Mutation rounds on a minibinder against cysteine proteinase inhibitor 5

Target, cysteine proteinase inhibitor 5 from Phtheirospermum japonicum (possibly one domain of the protein): MGGSKIVGGWQPIKNLTDPSVVKIANFAVAEHNQEPKATKLEFVSIISGERQVVAGLNYKLVISATESGSKSTKPDYYSTTVYEKSWEKLLKLISFQKLLKN

Starting design, a 75-residue minibinder: NNENFALMSRAEKLRALREKRRYMRGLRMQIAIFRRELRKSKSASGRADLRALIRMAKSLYRQDRRDFREILAVL

Co-folded model of the target and the binder:
């Protein structure tokens, strides 16, 4: 199967509450939580995001999440990149990083 | 996003035109890929997902085409 030599640029995601986008965020948090040393997180919301058409979709999302069991109501922020081939039901976590917040 | 192309220098406009052309070409190739996958797909949900991806790619293509035409108009 030949891949594309050229991909589209990154485009802002306008509807951050679209179920297809929320699914990506939930997947990223769930995959993060599977790492043995990870601080377990509970997804709160998507802050911003971009996506790119590349034989499927790459997503770059900024999300908010709380630490599981935390009494704090203030979430922390995370950057994540996820690849999706939805017609193959394929999701792959590319990166997940906590962001420093002012 | 800078929507006022008239404020760009001529060099910036020419660079933007090349980038838009490249993005449009890439999106046409991606649409072809998704159409090929659609022809092979037998799953109702997979076909629906591929149709949605094609619609998205077409919408992005039209946006780039509008931008391209607007930049040309003020070149």
């Amino acid at each position: 199967m030949g891949g594309s030599k050229i991909v589209g640029g990154w485009q802002p995601i306008k509807n951050l509450t679209d179920p297809s986008v929320v699914k990506i965020a939930n997947f990223a948090v769930a995959e993060h939580n599977q790492e043995p040393k990870a601080t377990k997180l509970e997804f709160v919301s998507i802050i911003s995001g971009e996506r790119q058409v590349v034989a499927g979709l790459n997503y770059k999302l900024v999300i908010s999440a709380t630490e599981s069991g935390s009494k704090s109501t203030k979430p922390d922020y995370y950057s994540t990149t996820v690849y999706e081939k939805s017609w193959e039901k394929l999701l792959k976590l590319i990166s997940f990083q906590k962001l420093l917040k002012n | 996003n800078n929507e006022n192309f008239a404020l760009m220098s001529r060099a910036e406009k020419l660079r933007a035109l090349r980038e838009k052309r490249r993005y449009m070409r890439g999106l046409r190739m991606q649409i072809a890929i998704f159409r090929r996958e659609l022809r092979k797909s037998k799953s109702a949900s997979g076909r629906a997902d591929l149709r949605a991806l094609i619609r998205m790619a077409k919408s992005l293509y039209r946006q780039d085409r509008r931008d391209f035409r607007e930049i040309l108009a003020v070149l």

The site on the target comprised a loop near the N terminus (Lys5 to Gly9, with Gln11 just beyond), a strand-and-loop segment from Arg51 to Leu57, and a patch around Trp87. The binder faced it with two helices, the first carrying Tyr23, Gln30, Phe34 and Glu37, and the second Asp49, Leu50, Leu53, Met56 and Leu60. Every structure and every effect on binding described here came from computation and should be read as a plausible estimate, since nothing was measured. In each round, a script made a mutation in the parent sequence, meaning the best design up to that point.

Round 1. Phe34Tyr added a hydroxyl to a ring in the binder's first helix that had rested against target Val53, Ala55, Gly56 and Trp87. On this prediction, the mutation would make binding weaker, and it was dropped. The variant could not be placed on the target with confidence, so its contacts were unknown. The ring's surroundings had been largely nonpolar, and they may have offered a hydroxyl neither room nor a partner.

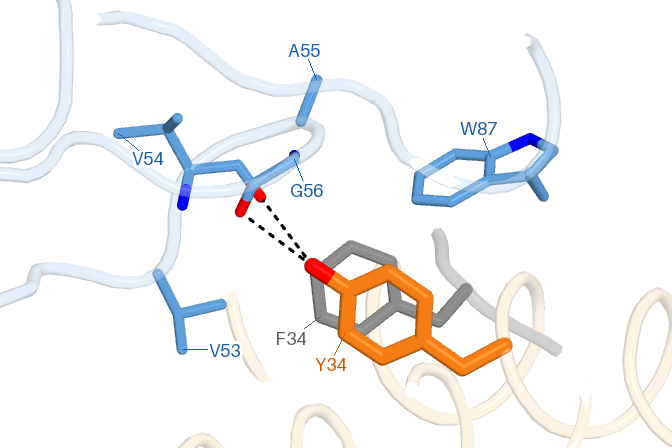
Phe34Tyr beside target Val53, Val54, Ala55, Gly56 and Trp87, with the old side chain in gray, the new one in orange and target residues in blue. Here and below, any dashes link polar atoms that lie close in one sampled model; the text goes by what most predictions agree on, which may be fewer bonds.

Round 2. Gln30Arg replaced a first-helix glutamine that had lain against target Val53 and Val54 and hydrogen-bonded to the backbone of Ala55. What happened to predicted binding was that it went down, so Gln30 stayed. Again no reliable pose emerged. A neutral amide can pair with backbone groups in a tight space, whereas the longer, charged arginine probably fitted poorly beside the valines.

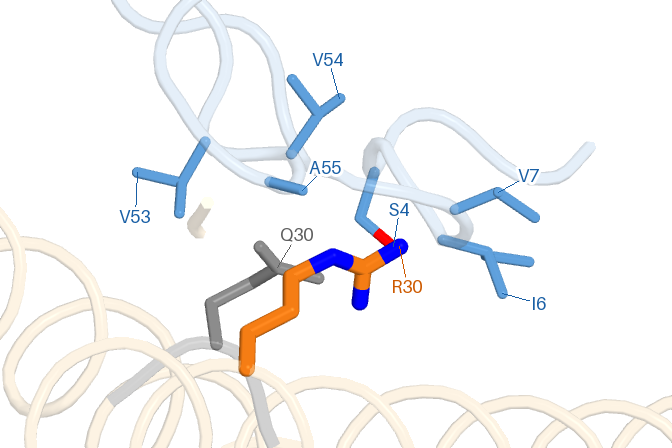
Gln30Arg with target Ile6, Val7, Val53, Val54 and Ala55.

Round 3. Arg22Gly removed a first-helix side chain that had only grazed target Ile6. The mutation is best thought of as neutral for modelled binding, and the parent sequence was retained. Gly22 made no consistent contact with the target. The arginine had apparently contributed little in this version of the binder.

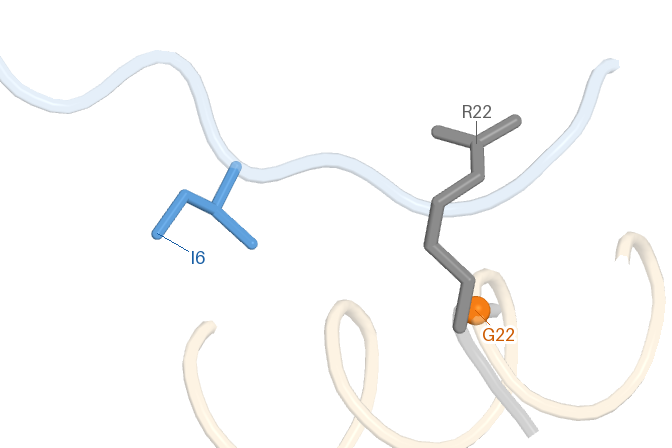
Arg22Gly near target Ile6.

Round 4. Asp49Glu lengthened an acidic side chain in the second helix that had sat against target Ser86. For this variant, binding to the target probably improved, according to the prediction, and it became the parent sequence. Glu49 still lay against Ser86, but now also hydrogen-bonded to it and reached target Trp87. With the charge unchanged, the likely benefit was reach: an extra methylene could bring the carboxylate to the serine and offer more surface to the tryptophan.

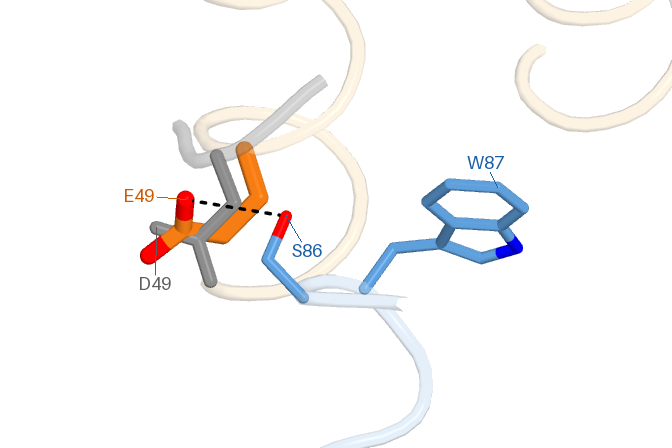
Asp49Glu with target Ser86 and Trp87.

Round 5. Arg22Leu put a hydrophobic residue in place of the binder's arginine, which in the current parent sequence brushed target Val7. The binder bearing it was predicted to stick less well than the parent sequence, and was set aside. Leu22 skimmed target Ile6 and Val7 without settling against either. These contacts did not explain why leucine cost something where glycine had not.

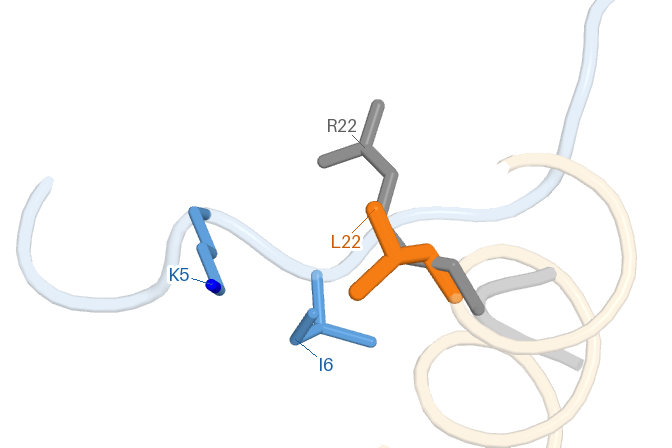
Arg22Leu near target Lys5 and Ile6.

Round 6. Leu60Val shortened a second-helix side chain that had leaned on target Gln11. The calculation indicated that this would weaken binding, so Leu60 was kept. Val60 still met Gln11, and binder Ala57 gained contact with target Val53, so no lost contact accounted for the result. Valine branches close to the backbone and suits a helix less well than leucine, which may have mattered.

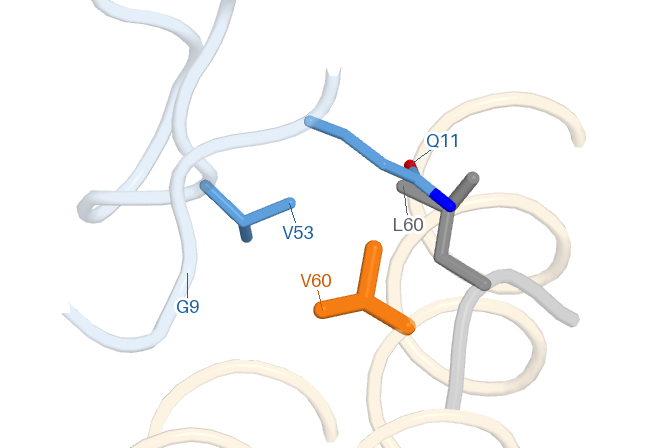
Leu60Val with target Gly9, Gln11 and Val53.

Round 7. Gly26Asp introduced a charged side chain where the first helix had passed target Ile6 and Val7 with only the lightest contact. Computed binding went down, and the mutation was not kept. Asp26 pressed against Val7, but binder Leu27 lost contact with target Val53, binder Met29 lost target Ile6, and binder Gln30 lost a hydrogen bond that it had been making to the Ile6 backbone. A carboxylate beside this nonpolar stretch probably disturbed the close approach on which those neighbors relied.

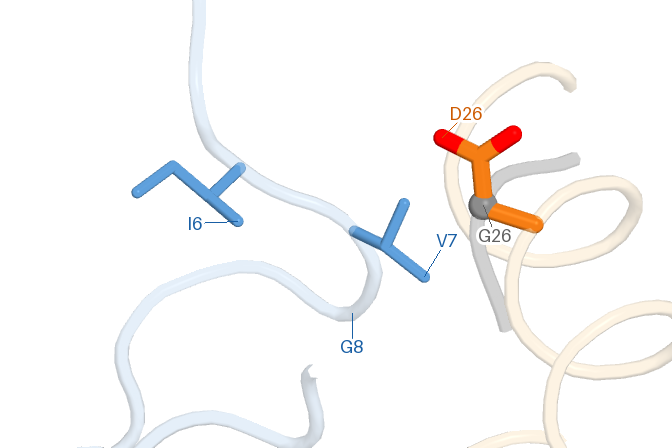
Gly26Asp with target Ile6, Val7 and Gly8.

Round 8. Glu49Tyr substituted an aromatic ring for the binder glutamate that had hydrogen-bonded to target Ser86 and lain against both Ser86 and Trp87. In the model, this amounted to a large downgrade to binding, and Glu49 remained. The variant yielded no trustworthy arrangement on the target. Taken with round 4, this suggested that the position favored a slender, flexible polar side chain of the right length, and that a rigid ring could not stand in for it.

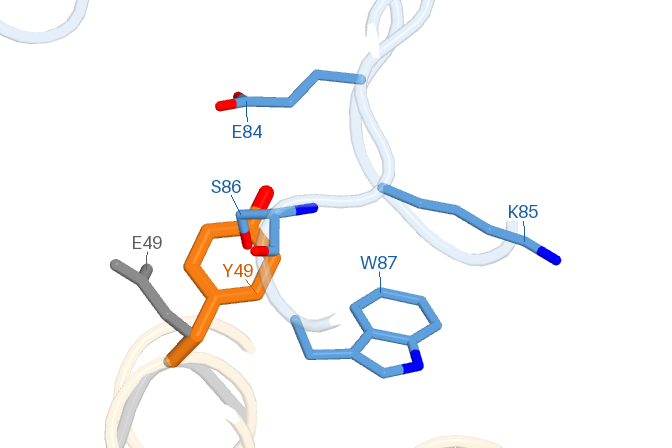
Glu49Tyr with target Glu84, Lys85, Ser86 and Trp87.

Round 9. Leu50Arg placed a positive charge at a second-helix position that had been in contact with target Trp87. For this variant, predicted binding deteriorated, leaving the parent sequence as it was. The binder adopted a different pose, in which Arg50 formed a salt bridge with target Asp18 but also came near the like charge of target Arg51. The leucine's hydrophobic contact had probably helped to hold the original pose, and a salt bridge elsewhere did not appear to compensate.

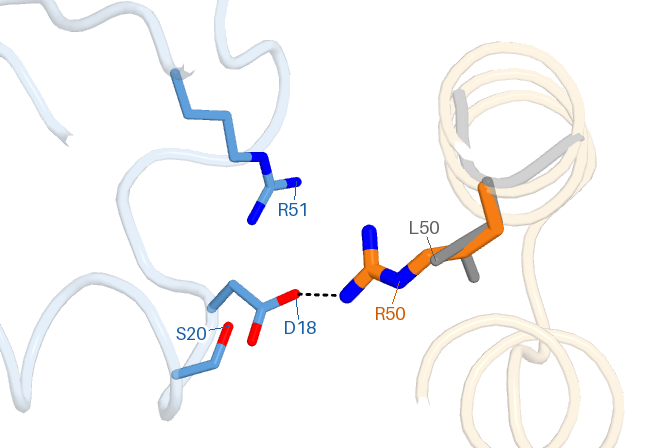
Leu50Arg with target Asp18, Ser20 and Arg51.

Round 10. Gly26Glu put a longer acid at the binder glycine that just touched target Ile6 and Val7. The binder carrying it was expected to hold the target more weakly than the parent sequence, and was discarded. The pose shifted, and Glu26 found no lasting contact. Binder Met29 and Gln30 again lost their interactions with target Ile6, while binder Met56 exchanged target Leu57 for Val53. As with aspartate, the acid seemed to unsettle the fit against the target's N-terminal loop.

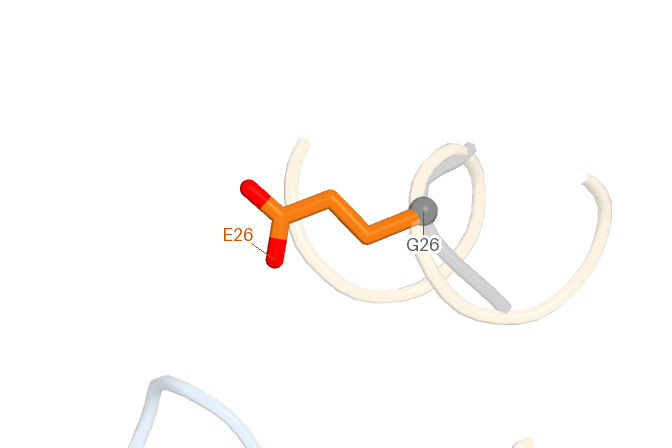
Gly26Glu, with no target residue near enough to be drawn.

Round 11. Tyr23Thr exchanged a large first-helix ring, which had rested on target Gly9, for a small polar side chain. On this prediction, the exchange would strengthen binding, and it was carried forward alongside Glu49. Thr23 kept the contact with Gly9 and added none, so the contacts left the gain unexplained. Possibly the smaller residue let the helix sit more comfortably against the loop.

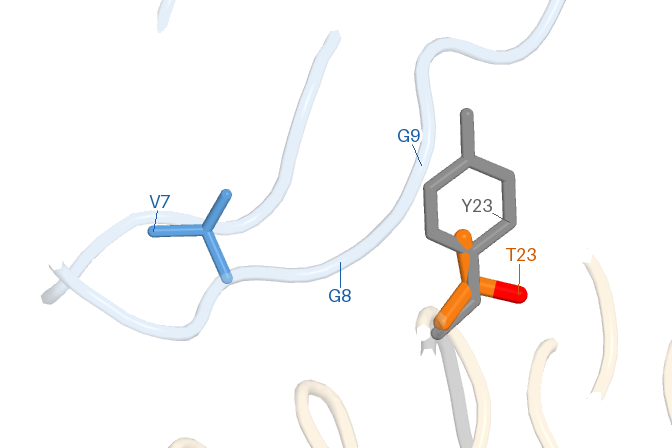
Tyr23Thr with target Val7, Gly8 and Gly9.

Round 12. Gly26Glu was made again, now in the Thr23 parent sequence, where the glycine lightly touched target Ile6, Val7 and Gly8. This time modelled binding fell steeply, and Gly26 was retained. Glu26 had no stable partner on the target, and binder Gln30 lost its hydrogen bond to the backbone of target Ile6. That loss was common to every substitution at position 26, which suggested that glycine left room for the bond to form. Only acids were tried, so the effects of size and charge could not be separated.

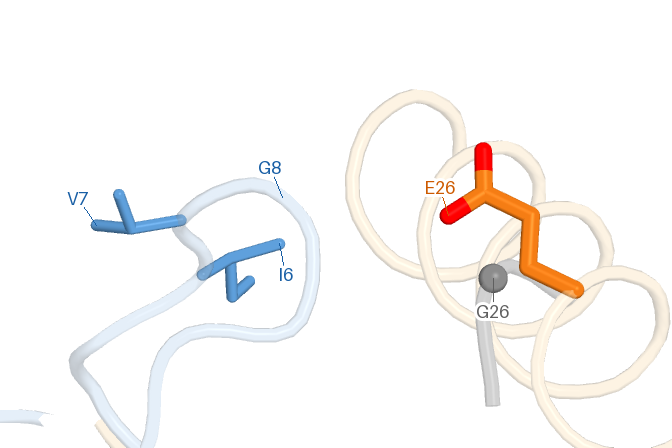
Gly26Glu with target Ile6, Val7 and Gly8.

Round 13. Met56Tyr replaced a flexible second-helix side chain that in this parent sequence lay against target Leu57. The mutation counted as a predicted upgrade to binding and joined the parent sequence. Tyr56 kept Leu57, extended across target Val53 and hydrogen-bonded to target Arg51. This part of the target offered hydrophobic side chains next to a polar one, and tyrosine probably suited it because the ring could cover the former while the hydroxyl engaged the latter.

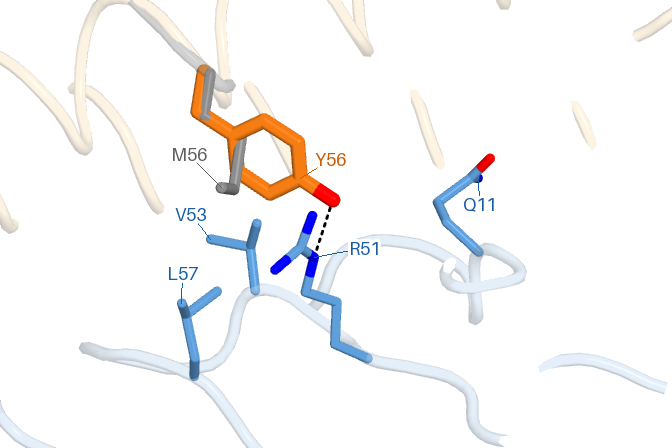
Met56Tyr with target Gln11, Arg51, Val53 and Leu57.

Round 14. Ser59Gln enlarged a second-helix residue that had made no regular contact with the target. For this variant, computed binding persisted about unchanged, and the parent sequence kept its serine. Gln59 did not engage the target either. The position appeared to lie outside the interface, where one neutral polar residue served as well as another.

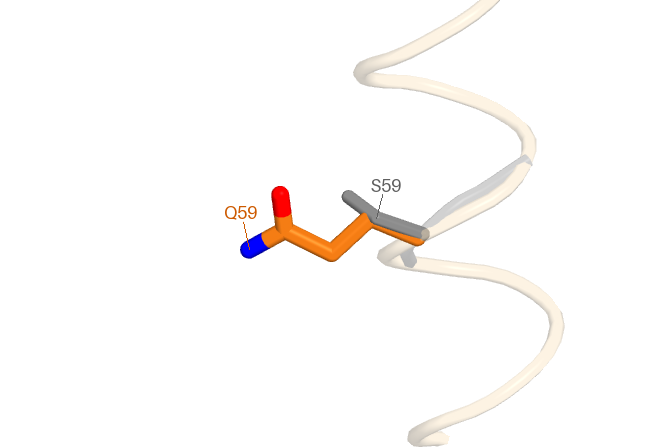
Ser59Gln, with no target residue within drawing distance.

Round 15. Leu27Tyr changed a first-helix residue that had nestled against target Gly8 and Val53. The binder bearing this mutation was predicted to stick better than the parent sequence, and took its place. Tyr27 preserved the leucine's contacts and added hydrogen bonds to target Gln11 and the backbone of target Gly9. Binder Arg22 also gained a hydrogen bond to the backbone of target Val7. The ring probably took over the leucine's packing role while delivering a hydroxyl to polar groups that leucine could not use.

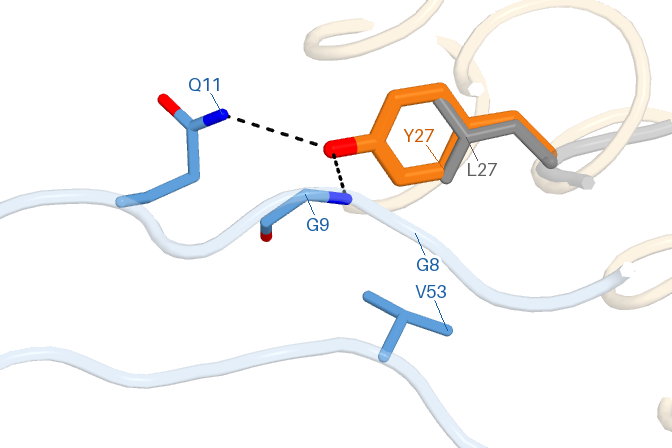
Leu27Tyr with target Gly8, Gly9, Gln11 and Val53.

Round 16. Leu60Tyr put an aromatic ring at the second-helix position that leaned on target Gln11. By the prediction, it would make binding weaker, and it was not adopted. Tyr60 touched Gln11 without hydrogen-bonding to it. Binder Ile33 gained contact with target Ala55, but hydrogen bonds were lost from binder Arg22 to the target Val7 backbone and from binder Glu37 to target Trp87. The ring may have nudged the binder enough to strain distant interactions. Since valine had also fared worse, leucine's size and shape seemed the best match of those tried.

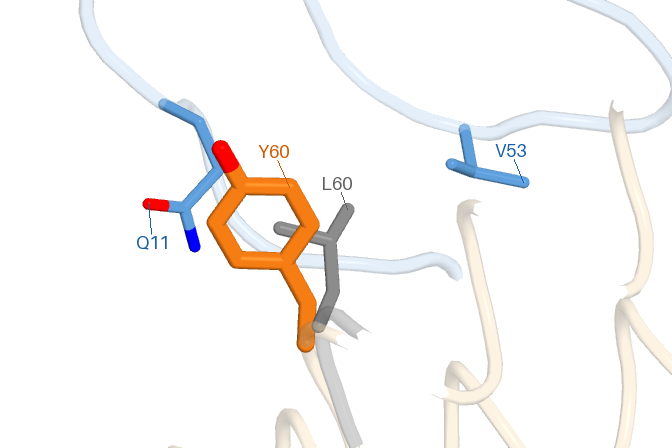
Leu60Tyr with target Gln11 and Val53.

The best design overall was the one from round 15, carrying Tyr23Thr + Leu27Tyr + Asp49Glu + Met56Tyr. It was predicted to bind far better than the starting design, and its interface was modelled with confidence.

Final design: NNENFALMSRAEKLRALREKRRTMRGYRMQIAIFRRELRKSKSASGRAELRALIRYAKSLYRQDRRDFREILAVL

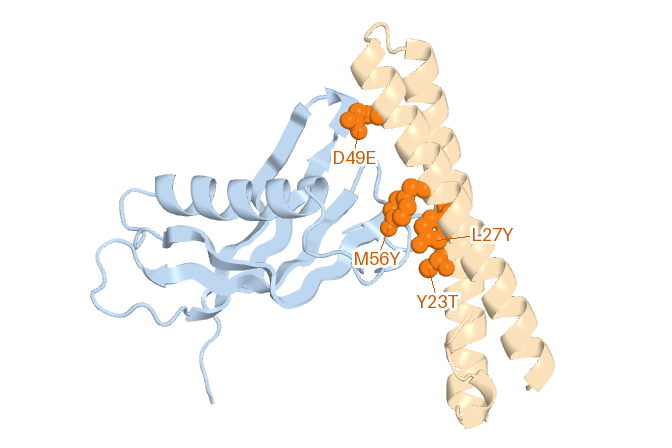
The whole final complex, with the target in pale blue, the binder in pale orange and the side chains that differ from the start as orange spheres.

For this target, the predictions favored a hydrophobic center with hydrogen bonds at its edges. At the center, binder Phe34 covered target Val53, Ala55, Gly56 and Trp87, with binder Leu50 and Leu53 also against the tryptophan. Binder Gln30 supplied a neutral amide to the backbone of target Ile6 and Ala55. Around that center, the favored residues were tyrosine at binder position 27, reaching target Gly9 and Gln11, tyrosine at 56, reaching target Arg51, and glutamate at 49, reaching target Ser86. Binder Met29 on target Ile6 and binder Glu37 on target Trp87 also contributed contacts, the latter despite the like charge of nearby target Glu88, but neither was varied, nor was Leu53.

Along the target's N-terminal loop, the predictions preferred glycine at binder position 26, threonine over tyrosine at 23, and arginine over leucine at 22. Leucine was preferred at 60, while 59 appeared indifferent. They argued against acids at 26, arginine at 30 or 50, and tyrosine at 34, 49 or 60. Tyrosine improved predicted binding only where it kept the existing packing and its hydroxyl found a partner on the target.